# Shaping a minibinder against a Flavobacterium lipocalin-like protein

The surface we are looking at belongs to a lipocalin-like domain-containing protein from Flavobacterium. It is a stretch of strands and loops where aromatic rings lie among aspartates, and a helical minibinder of 94 residues covers it. Every structure here, and every rise, fall or lack of change in affinity, is a computed estimate rather than a measurement.

Target sequence: MKKIKLIAMTVLSGLVFSCSSSDDGATTSGELTGKWYYKEYKVAGETIPYGGHEACGKDYIQLNADGTGANVDVFSCVEDPALFTYTRSGNSVTITSDGQSDTAQITELSSTTLKVKRSYDFDGDGNDEFVIEVYTRS

Starting binder: GLSPRELARRIVSNFSGKPEQFRRRLKKYLLSLERDGEISREELAELAGARNPAEFRRRLREIFSRNRVKFEPSQFTSPEDRLFYLFFRRFLNQ

In the starting model, the binder's helix 1 reaches the target's Asp80, and helix 2 lies across the target's Asp73 and Phe75. Helix 5 runs from the target's Ile48 to its loop at Phe122 through Asp125. All mutations are in the binder, and each trial builds on the best design so far.

## Trial 1: L31A+R35V+E80F

L31A+R35V+E80F is predicted to bind far worse than the starting design, which we keep. Originally, the binder's Leu31 and Arg35 rest on the target's Phe75, and its Glu80 hydrogen-bonds to the target's Gly51 backbone. Shorter side chains may leave Phe75 uncovered, but the variant has no reliable pose to check.

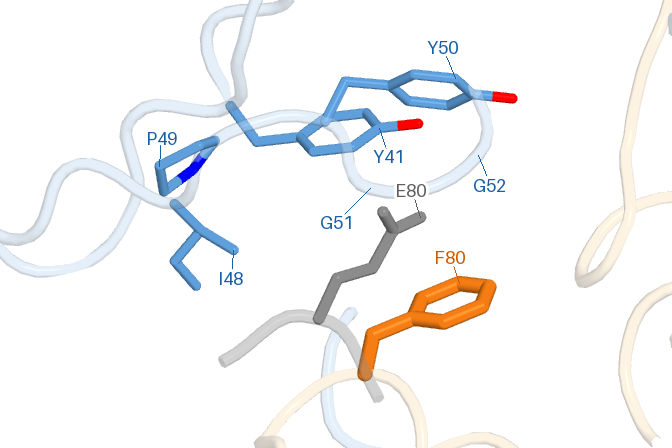
E80F laid onto the earlier pose near the target's Ile48, Tyr50 and Gly51, with the old side chain gray, the new one orange and target residues blue. The close-ups each come from a single predicted structure, whose polar contacts are dashed; the description keeps to bonds found in a majority of the models.

## Trial 2: R5Y+P79L+F87H

With R5Y+P79L+F87H, predicted affinity is higher, and this becomes the best design so far. In helix 1, Tyr5 trades a salt bridge with the target's Asp80 for packing on Phe75 and Val78 and a hydrogen bond to the Phe75 backbone. In helix 5, Leu79 settles against the target's Ile48, which proline only grazed. The binder's His87 keeps phenylalanine's packing and, with its polar ring, adds hydrogen bonds to the backbone of the target's Phe122 and Gly124. Any of the three could contribute.

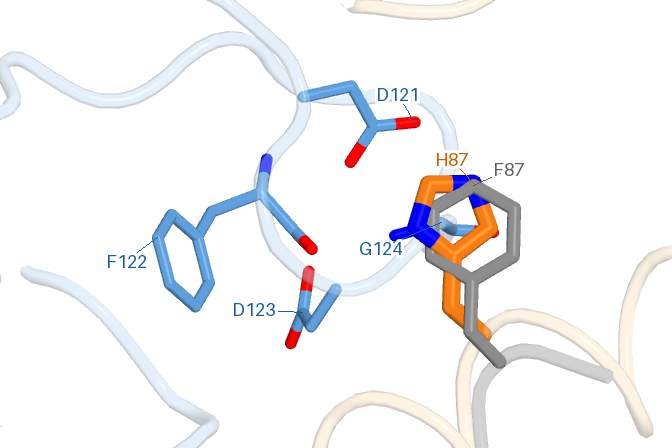
F87H beside the target's Phe122, Asp123 and Gly124.

## Trial 3: L31Q+R35Q+L79I

L31Q+R35Q+L79I gives a much lower predicted affinity and is dropped. The binder's Gln31 still touches the target's Phe75, and its Ile79 still meets the target's Ile48. Gln35, however, loses the arginine's contact with Phe75 and its salt bridge to the target's Glu54. A less hydrophobic, less charged helix 2 probably suits this patch poorly.

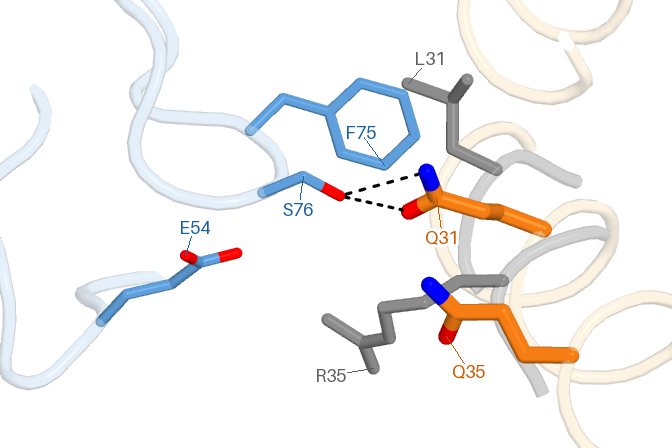
R35Q and L31Q near the target's Glu54, Phe75 and Ser76.

## Trial 4: L83W+L86F+H87Y

L83W+L86F+H87Y is predicted to bind worse, so we set it aside. The binder's Trp83 gains a hydrogen bond to the target's Phe122 backbone but leaves the target's Ile4 and Ile48, while Phe86 also loses Ile4. The binder's Tyr87 packs on the target loop without histidine's hydrogen bonds. Larger rings seem to fit less well here.

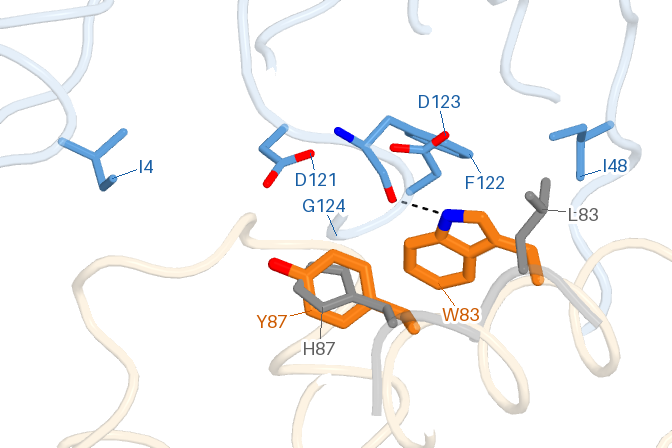
H87Y and L83W with the target's Ile48 and Phe122 through Gly124.

## Trial 5: K27A+H87Y+R90E

Predicted affinity falls sharply with K27A+H87Y+R90E, and no dependable pose emerges. In the design we retain, the binder's Lys27 forms salt bridges with the target's Asp73 and Asp80, and its Arg90 pairs with the target's Asp123. Removing both positive charges and adding a negative one plausibly works against this acidic surface.

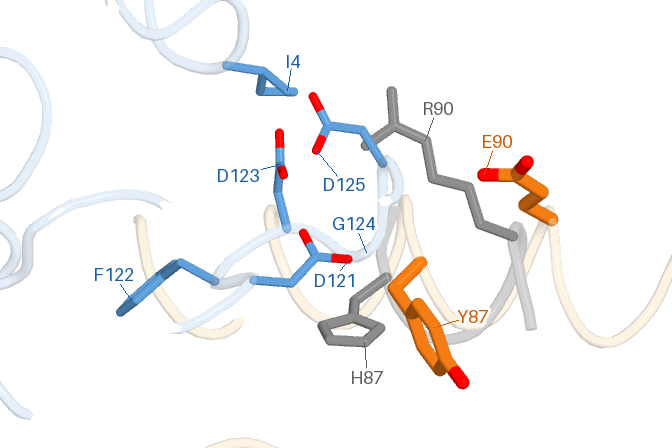
H87Y and R90E laid onto the earlier pose beside the target's Asp123 through Asp125.

## Trial 6: K28L+H87L+R90W

K28L+H87L+R90W is predicted to bind much worse and goes no further. The binder's Lys28 normally pairs with the target's Asp59 and hydrogen-bonds to its Gly52 backbone. Leucine can do neither, and the other mutations remove polar links to the target's Asp123 loop. With the new pose uncertain, that explanation remains an inference.

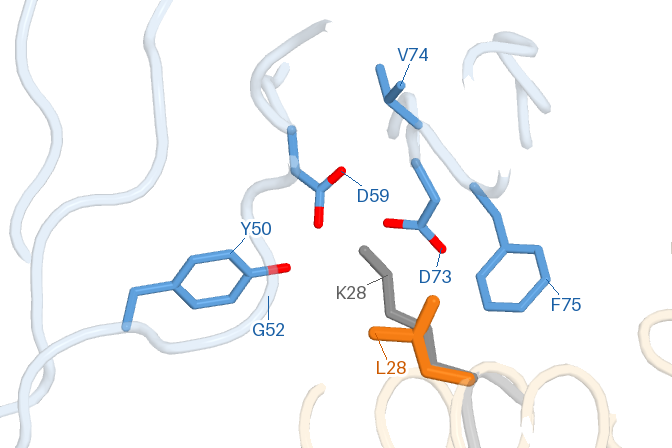
K28L laid onto the earlier pose near the target's Gly52, Asp59 and Asp73.

## Trial 7: Q21I+L79P+H87Q

For Q21I+L79P+H87Q, predicted affinity is lower, and we keep the trial 2 design. The binder's Ile21 loses the target's Tyr120, and its restored Pro79 hardly reaches the target's Ile48. Gln87 still packs on the target loop but lacks histidine's backbone hydrogen bonds, so polarity alone seems not to reproduce them.

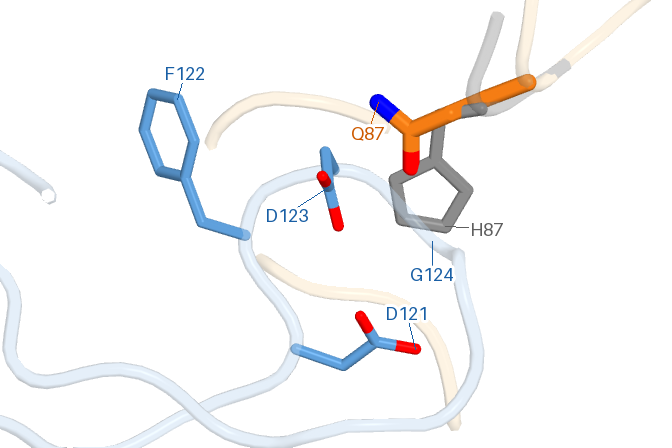
H87Q beside the target's Asp121 through Gly124.

## Trial 8: K27P+R35G+L79F

K27P+R35G+L79F is discarded, as it is predicted to bind far worse. It removes the binder side chains that pair with the target's Asp73, Asp80 and Glu54, and proline and glycine both tend to destabilize helices. No trustworthy pose shows whether the binder's Phe79 can replace leucine against the target's Ile48.

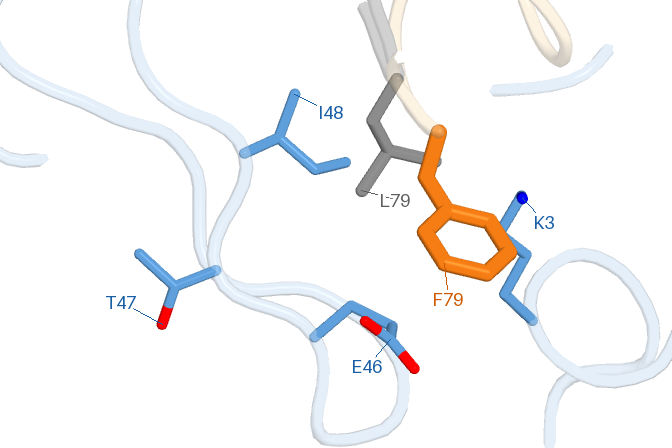
L79F laid onto the earlier pose near the target's Thr47 and Ile48.

## Trial 9: H87S+R90S

H87S+R90S brings a large drop in predicted affinity and is not kept. The binder's His87 and Arg90 together hold the target loop from Phe122 to Asp125. Ser87 only brushes the target's Gly124, and Ser90 makes no lasting contact. Serine can hydrogen-bond, but it appears too short to do so from here.

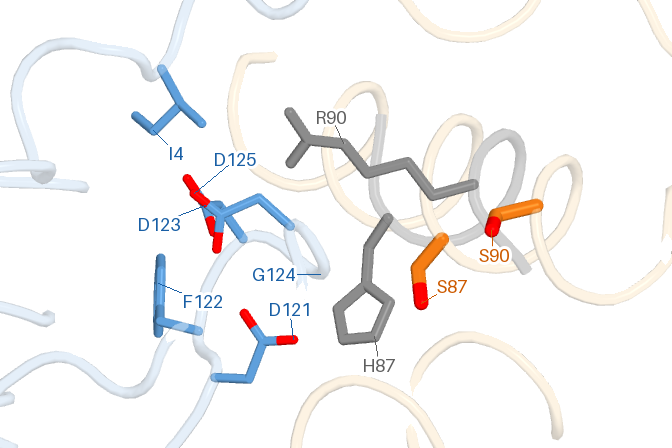
H87S and R90S with the target's Phe122 through Asp125.

## Trial 10: Q21V+K27Q+K28S

Q21V+K27Q+K28S is predicted to bind much worse, leaving the best design so far unchanged. The binder's Gln21 had lain against the target's Tyr41, Tyr120 and Phe122, and the lysines had paired with the target's Asp59, Asp73 and Asp80. Neutral replacements cannot form those salt bridges, which may be why no convincing pose appears.

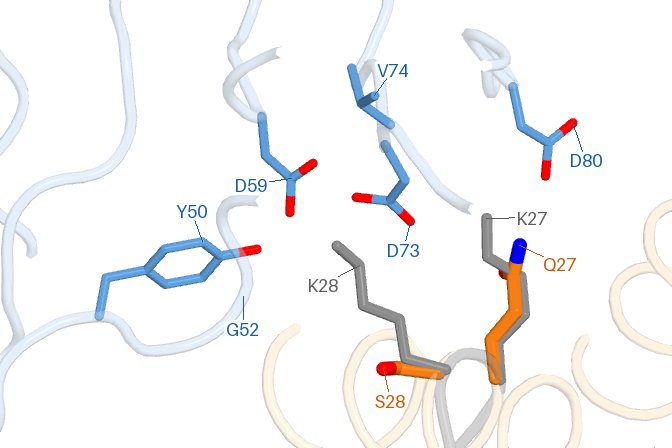
K28S and K27Q laid onto the earlier pose near the target's Asp59, Asp73 and Asp80.

## Trial 11: L79E+L86S+H87Y

With L79E+L86S+H87Y, predicted affinity is lower, so we move on without it. The binder's Glu79 still touches the target's Ile48, though a carboxylate is a poor partner for isoleucine. Ser86 loses the target's Ile4. The binder's Tyr87 again lacks the backbone hydrogen bonds, and its Arg90 loses the salt bridge to the target's Asp123.

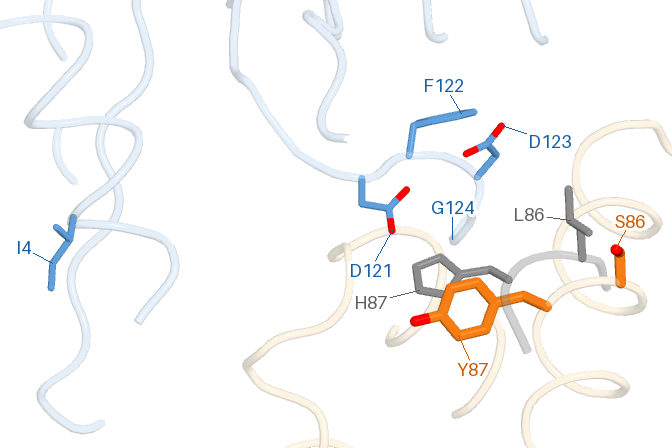
H87Y and L86S with the target's Ile4 and Phe122 through Gly124.

## Trial 12: P19F+K27V+L31E

P19F+K27V+L31E is predicted to bind far worse and is dropped. The binder's Pro19, Lys27 and Leu31 had met the target's Tyr120, Asp73 and Phe75, respectively. Now the binder takes a different pose, in which none of their replacements holds a stable contact. Helix 2 may have become too acidic for its site.

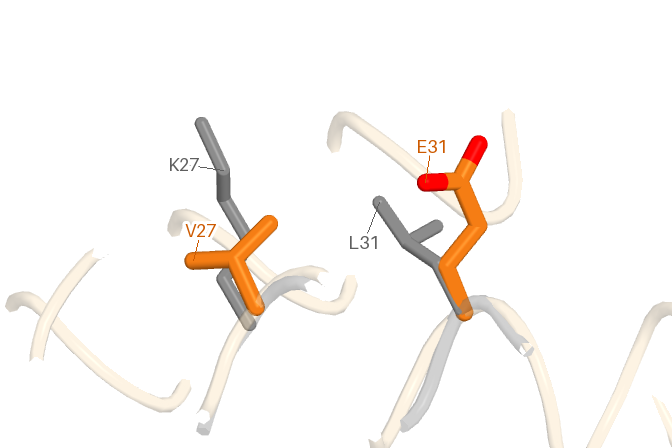
K27V and L31E, with the old binder laid onto the new pose.

## Trial 13: R9D+Q21H+R82I

Predicted affinity is lower for R9D+Q21H+R82I, which we leave behind. The binder's His21 keeps glutamine's aromatic neighbors and adds a hydrogen bond to the target's Phe122 backbone, while position 82 stays out of steady contact. The likelier problem is the binder's Asp9, which puts a negative charge beside the target's Asp80, where arginine made a salt bridge. The binder's Lys27 also lets go of the target's Asp73.

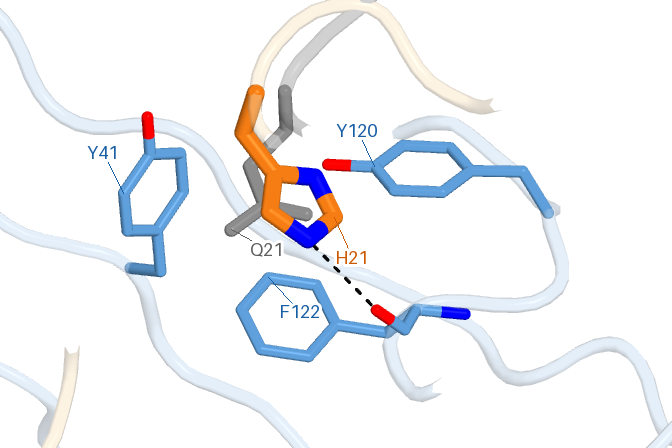
Q21H among the target's Tyr41, Tyr120 and Phe122.

## Trial 14: L31Y+R90E

L31Y+R90E is predicted to bind much worse and is not carried forward. The binder's Tyr31 stays on the target's Phe75 and adds a hydrogen bond to Ser76, although the binder's Arg35 leaves that ring. Glu90 gives up arginine's hold on the target's Asp123 and Asp125. Charge reversal beside aspartates is the more obvious suspect, but neither mutation is tested alone.

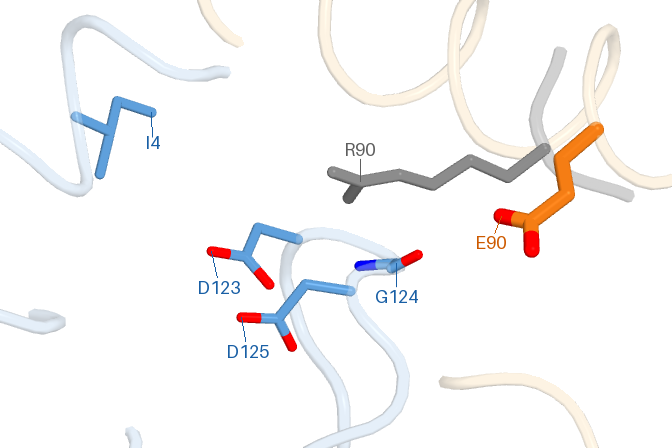
R90E near the target's Asp123, Gly124 and Asp125.

## Trial 15: Y5R+E80Y

Y5R+E80Y is predicted to bind better and becomes the best design so far. The binder's Arg5 returns, giving up the target's Phe75 but still packing on Val78 and Asp80. The binder's Tyr80 trades glutamate's backbone hydrogen bond for broader packing across the target's Tyr41, Ile48, Tyr50 and Gly51.

An aromatic ring plausibly suits that patch, and both mutations make the binder more positive, so we cannot divide the credit. Phenylalanine at position 80 appeared in trial 1, where the accompanying helix 2 mutations may have masked any benefit.

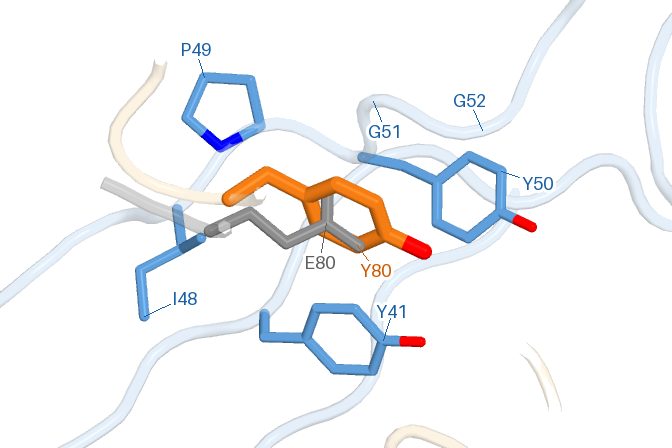
E80Y with the target's Tyr41, Ile48, Tyr50 and Gly51.

## Trial 16: R5D+Q21M

R5D+Q21M lowers predicted affinity, so the trial 15 design stays. The binder's Asp5 loses the target's Val78 and probably repels the target's Asp80. Met21 preserves packing on the target's Tyr41 and Phe122, but lacks the backbone hydrogen bond to Phe122 that glutamine makes in the trial 15 design.

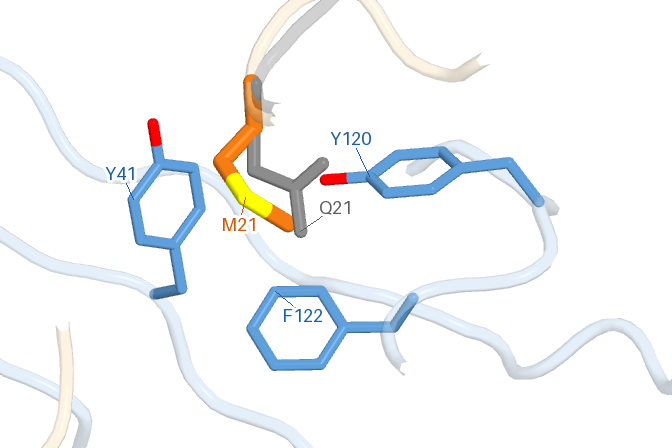
Q21M near the target's Tyr41, Tyr120 and Phe122.

## Trial 17: R9F+E20T+Y80R

R9F+E20T+Y80R is predicted to bind far worse and is set aside. The pose shifts, and the binder's Phe9 loses arginine's links to the target's Asp80 and Pro81. Thr20, replacing a glutamate with little contact, hydrogen-bonds to the target's Asp98. The binder's Arg80 leaves the target's Tyr41 and Ile48 to pair with Asp59 and Asp73. These new salt bridges apparently do not repay the contacts lost.

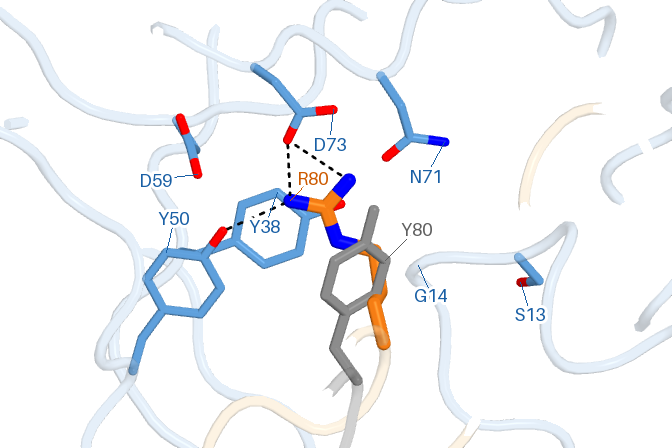
Y80R near the target's Tyr38, Tyr50, Asp59 and Asp73, with the old binder laid onto the new pose.

## What this target wants

The best design overall comes from trial 15. It carries P79L+E80Y+F87H relative to the start and is predicted to bind far better, with a confidently modelled interface.

Final binder: GLSPRELARRIVSNFSGKPEQFRRRLKKYLLSLERDGEISREELAELAGARNPAEFRRRLREIFSRNRVKFEPSQFTSLYDRLFYLHFRRFLNQ

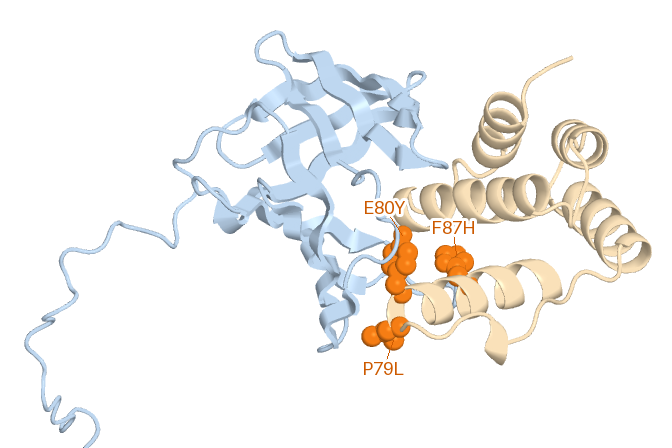
The final complex, with the target pale blue, the binder pale orange and side chains that differ from the start as orange spheres.

Because mutations always come in groups, these preferences are inferred from patterns. The predictions favor long, positive side chains facing the target's aspartates: binder Arg9 at Asp80, Lys27 at Asp73 and Asp80, Lys28 at Asp59, and Arg90 at Asp123. The binder's Arg24, never mutated, also pairs with the target's Asp73.

They favor covering the target's Phe75 with binder Leu31 and Arg35, and its Ile48 region with binder Leu79, Tyr80 and Leu83. At the target's Phe122 loop, they favor binder Gln21 and His87, which both pack and hydrogen-bond to the backbone.

The predictions argue against acidic side chains at binder positions 5, 9 and 90, against losing the helix 2 lysines, and against serines at 87 and 90 that cannot reach the loop.